Side-chain substitutions in a minibinder against an L-PSP/chorismate mutase-like protein

The target was an endoribonuclease L-PSP/chorismate mutase-like domain-containing protein from Hyphomicrobiales.

Target sequence: MMNKITNNSYRLPKLPIPIGIYQPFRKVNNQIYVSGQLPISNGKIVADIKETNDFIVSAEKQLELATLNLIAQAASAVNSDIKKIKSCIRLNIYIVAPTNYTDHSSLANTSSKILNDFFPETHGHARTTIGVQSLPMGSLIEVDGIFEII

Starting minibinder: MRDLEELIRRVLESLGEEVVKIIESDRDLGSSEDSRYFRALVELDGKPTEEFVEKFKDRLAESNPDLEEITVFEWEDDDGNNELLVILRRPEER

Every structure and outcome here was predicted by computation, and none was measured in a laboratory.

The first variant combined L41M, F73M and I87V on the binder's strands, and its predicted effect was strongly negative. Met73 kept the phenylalanine's contacts with target Tyr10, Asp117 and Phe118. The shorter Val87 held target Pro120 but lost Phe118, while Met41 lay against target Lys83 instead of Ile82. Thinner hydrophobic packing may have been responsible, though no single substitution could be blamed.

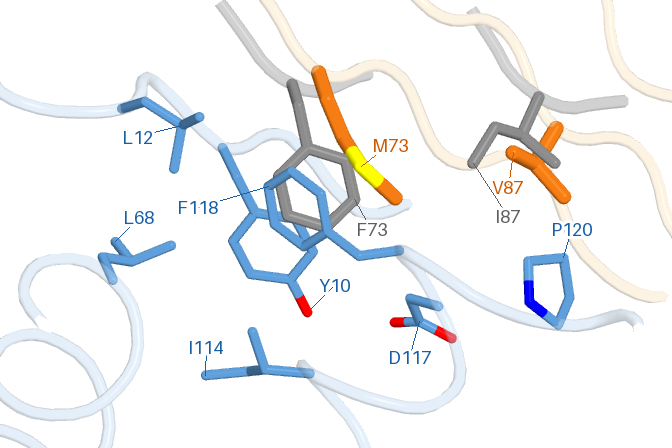
F73M and I87V near target Tyr10, Phe118 and Pro120, with old side chains gray, new ones orange and target residues blue. Each close-up shows one of several predicted models, with close polar atoms joined by dashes; the text goes by what most predictions agree on, which may be fewer bonds.

V72I, in the binder's third strand, performed on a par with the incumbent, still the starting design. Both residues made backbone hydrogen bonds to target Asn8 and Tyr10, the kind of strand pairing that either β-branched side chain suits. An added contact with target Ser9 brought no evident benefit.

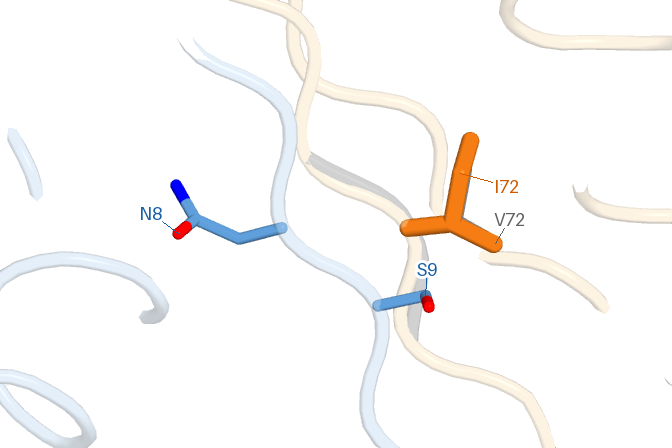
V72I beside target Asn8 and Ser9.

The predicted effect of the loop substitution G30N was neutral. Glycine and asparagine alike only grazed target Glu121.

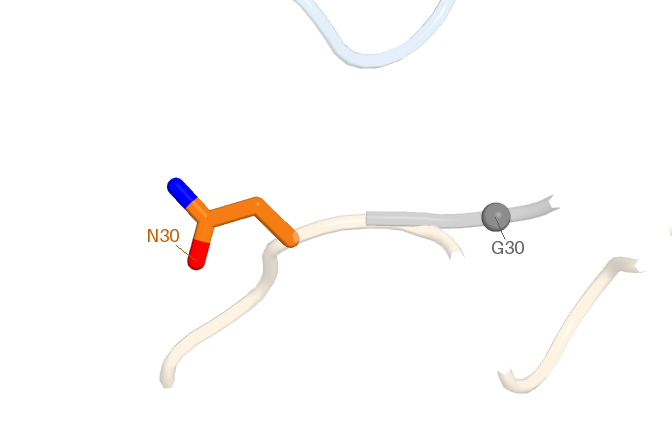
G30N, with the old binder overlaid on the new pose and no target residue near enough to draw.

D78H, in another loop, also made no appreciable difference in silico. The aspartate had brushed target Ser76, Asn79 and Ser80, whereas the histidine rested against Asn79. None of these neutral substitutions was kept.

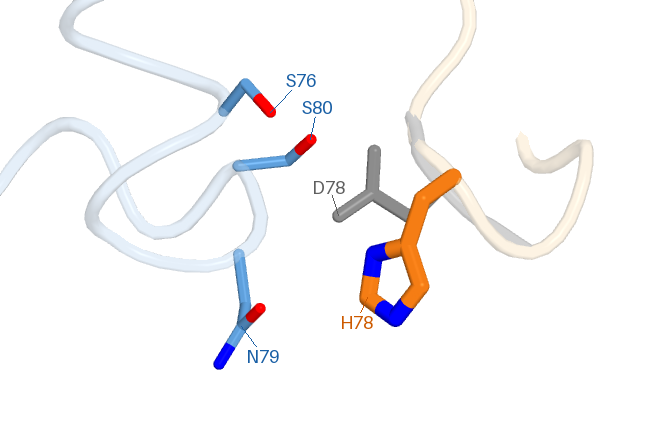
D78H near target Ser76, Asn79 and Ser80.

A variant carrying E24D, L67V and I70V underperformed in silico. Binder Leu67 in a loop and Ile70 in the third strand had both packed against target Ile5, and the shorter valines largely gave up that contact, although the backbone bonds of position 70 survived. A new salt bridge from the loop residue Asp24 to target Lys83 apparently did not compensate.

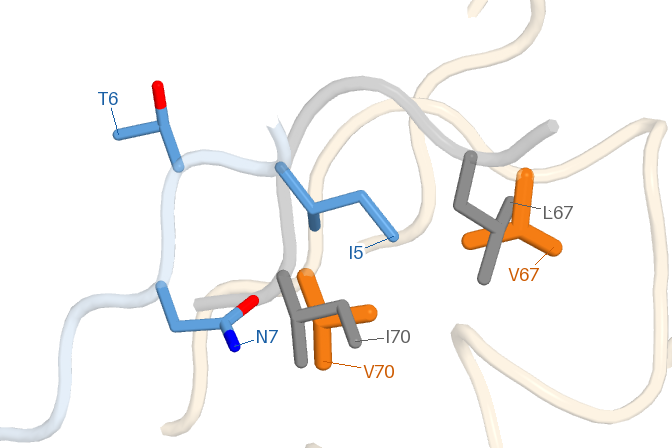
L67V and I70V beside target Ile5, Thr6 and Asn7.

Y37M, E54P and D66E together had a neutral predicted effect and were not retained. In the second strand, Met37 gave up most of the tyrosine's packing on target Pro120 and Glu121. In the second helix, Pro54 lost the glutamate's hydrogen bond to target Ser9, while position 66 stayed out of steady contact. The pose shifted, and new contacts from binder Arg39 to Pro120 and the backbone of target Phe118 may have offset the losses.

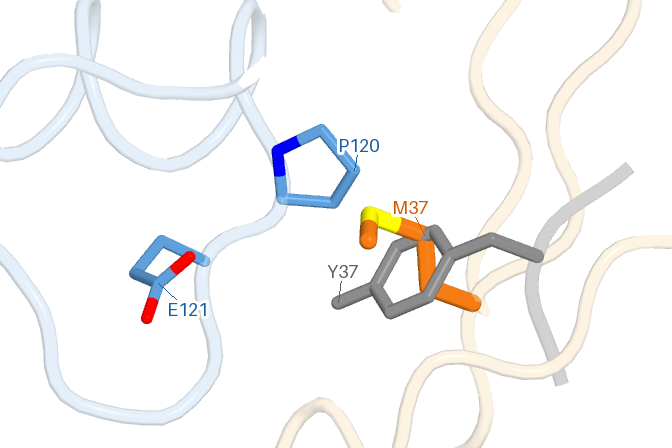
Y37M beside target Pro120 and Glu121.

K57Q, in the second helix, outperformed the incumbent in silico by a wide margin and replaced it. The lysine had lain against target Asn7 and Ser9, hydrogen-bonding to the latter. Glutamine kept the Asn7 contact and bonded instead to the backbone of target Asn8. A neutral amide can both donate and accept hydrogen bonds and is less costly to bury than a charge, which probably suited this polar strand.

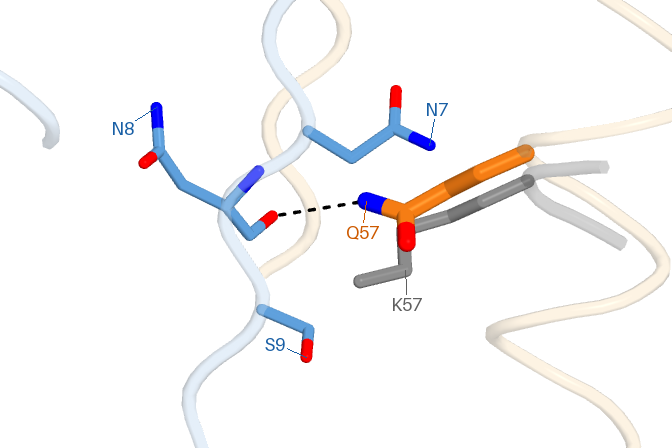
K57Q against target Asn7, Asn8 and Ser9.

Against this new incumbent, L41D made little predicted difference and was set aside. The second-strand leucine by now only skimmed target Ile82, and the aspartate stayed similarly peripheral to Ile82 and Lys83.

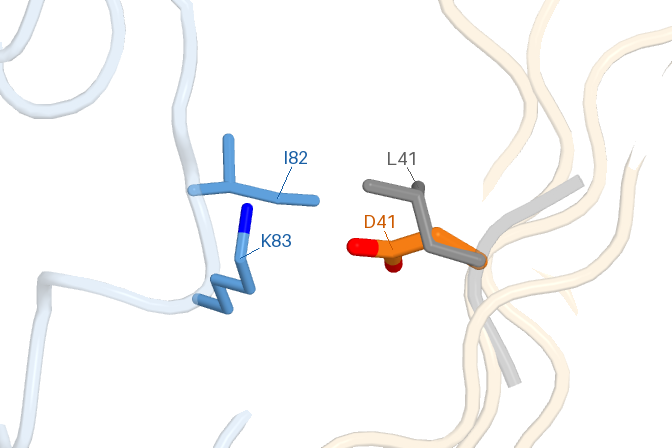
L41D near target Ile82 and Lys83.

L85D, in the fourth strand, likewise came out level in silico and was not adopted. Leucine had packed against target Ile82 and Phe118, and aspartate reached only Ile82. Tolerance of a charge suggested that this position lay at the rim of the hydrophobic patch.

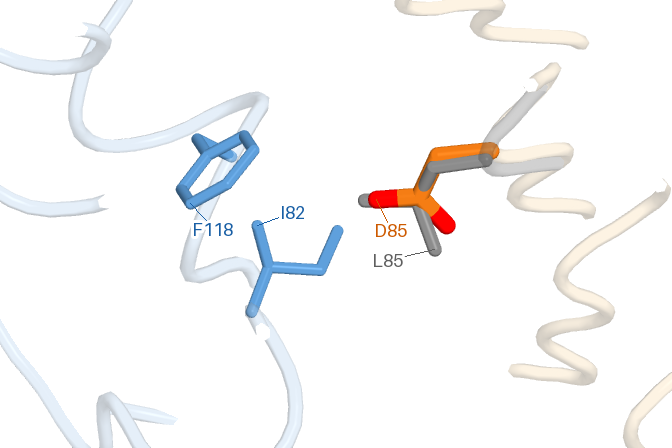
L85D beside target Ile82 and Phe118.

For V53I, K55R and F73I together, the predicted effect was positive, and this variant became the incumbent. The two helix substitutions changed little at the interface, with position 53 grazing target Ser9 and position 55 making no steady contact. Phe73 had touched target Tyr10, Leu12, Ile114, Asp117 and Phe118, whereas Ile73 kept only the two aromatic partners. Binder Trp75 also gained a hydrogen bond to the backbone of target Ser80. A compact, strand-favoring isoleucine may have let the surfaces settle together, but its contribution was not isolated.

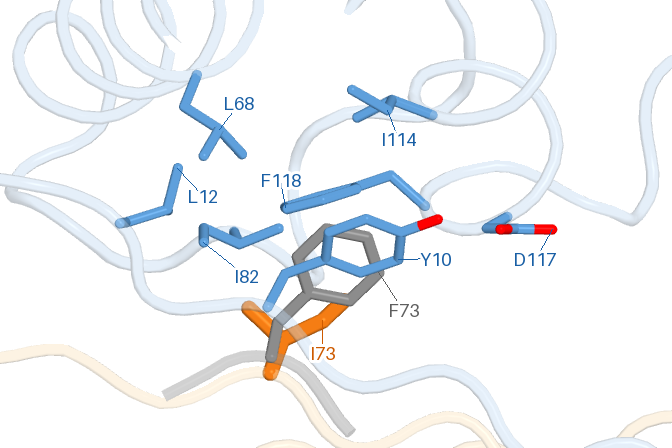
F73I among target Tyr10, Leu12, Ile114, Asp117 and Phe118.

The combination of G30P, E69K and D78A had a negative predicted effect. In the third strand, Lys69 kept the glutamate's contact with target Thr6 and added a salt bridge to target Asp117, while Pro30 made no steady contact. Ala78 touched target Asn79 but lacked the hydrogen bond that Asp78 now made to Ser80. That loss, along with binder Thr71's bond to target Asn8 and Ala61's packing on Ile5, may have outweighed the new charge pair.

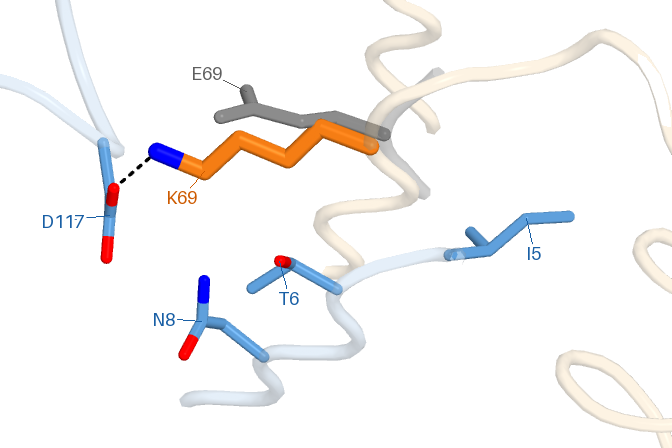
E69K near target Thr6, Asn8 and Asp117.

With Q57R, I73W and W75Y, the binder underperformed severely in silico. Arg57 lay against target Ser9 and lacked the glutamine's bond to the Asn8 backbone. Tyr75 still packed on target Leu12 and Ile82 but lost the tryptophan's bond to Ser80. Trp73 reached further, to target Leu68 and Ile71 among others, yet the broader contact did not rescue the variant. The lost hydrogen bonds and the added bulk were both plausible causes.

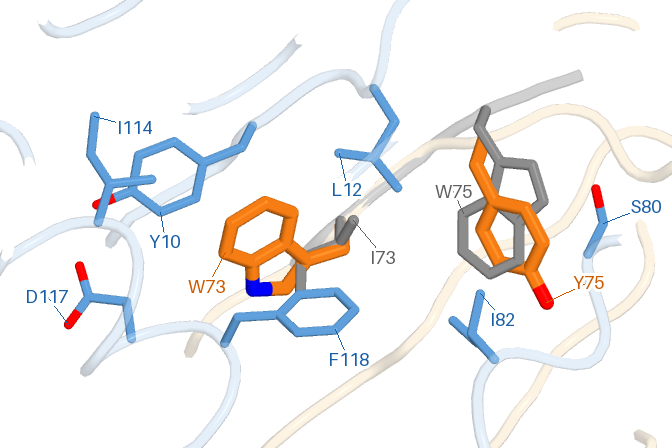
I73W and W75Y among target Tyr10, Leu12, Ser80, Ile82 and Phe118.

L41D, this time joined by the loop substitutions N64D and E92F, underperformed the incumbent in silico. Asp41 moved against target Lys83, Asp64 lost the asparagine's faint contact with target Ile5, and position 92 had no steady partner before or after. Binder Ser35 and Tyr37 both lost hold of target Glu121. Since L41D alone had been neutral earlier, the contacts left the cause uncertain.

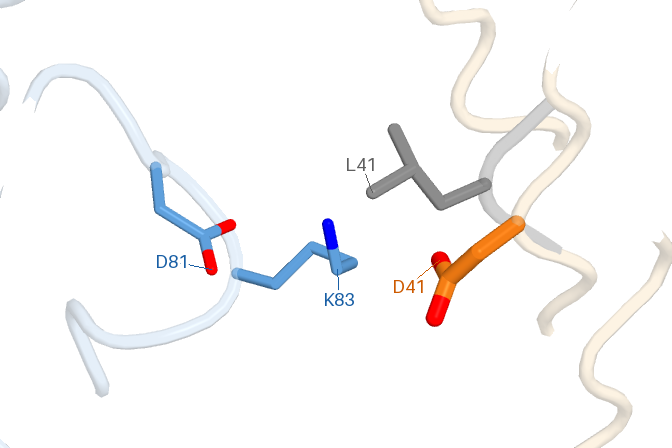
L41D near target Asp81 and Lys83.

On its own, Y37R had a negative predicted effect. Tyrosine had covered target Pro120 and Glu121, whereas arginine kept only Pro120 and formed no salt bridge with the glutamate. Binder Ser35's bond to Glu121 also disappeared. The ring probably fitted this surface better than a long, charged chain, although methionine had been tolerated in a combined variant with a shifted pose.

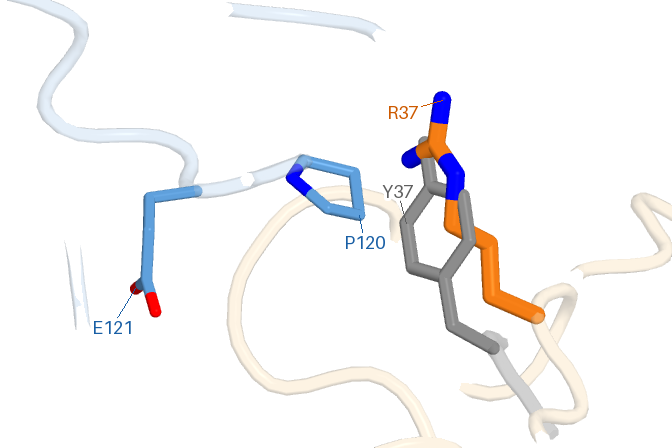
Y37R beside target Pro120 and Glu121.

The predicted effect of I73N was strongly negative. Isoleucine had packed against target Tyr10 and Phe118, but with asparagine the binder could not be placed reliably, so no new contacts could be assigned. Burying a polar amide against these aromatic rings was the likely difficulty.

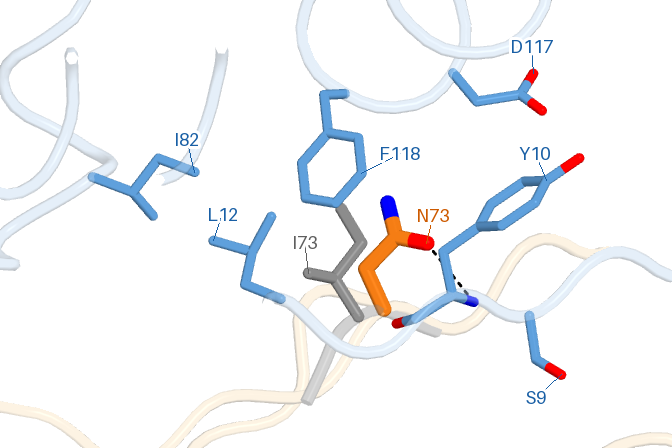
I73N in an uncertain pose near target Tyr10, Leu12 and Phe118.

The best design overall carried V53I, K55R, K57Q and F73I. It far outperformed the starting design in silico, and its interface was predicted with confidence.

Final minibinder: MRDLEELIRRVLESLGEEVVKIIESDRDLGSSEDSRYFRALVELDGKPTEEFIERFQDRLAESNPDLEEITVIEWEDDDGNNELLVILRRPEER

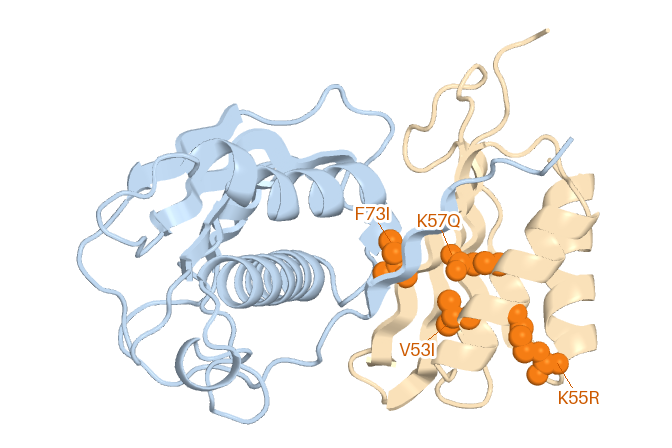
The final complex, with the target pale blue, the binder pale orange and side chains that differ from the start as orange spheres.

The predictions favored a binder strand that paired through the backbone of positions 68, 70, 72 and 74 with target Thr6, Asn8, Tyr10 and Leu12. Beside it, they favored a neutral amide at binder position 57, bonded to the Asn8 backbone, and a compact hydrophobic residue at 73, against Tyr10 and Phe118. On less direct evidence, they preferred Leu67 and Ile70 around target Ile5, Trp75 against Leu12 and Ile82, and Asp78 bonded to Ser80. Binder Tyr37 covered target Pro120 and Glu121, while Arg39, Glu74 and Glu76 formed salt bridges, never directly tested, with target Glu121, Arg11 and Lys14, respectively.

The clearest things to avoid were asparagine at binder position 73, lysine at 57 and arginine at 37. Methionine or tryptophan at 73, arginine at 57 and shortened side chains around Ile5 were suspect, though tried only in combinations. Positions 30, 41 and 85 appeared tolerant, and an extra contact or salt bridge did not by itself signal a better predicted binder.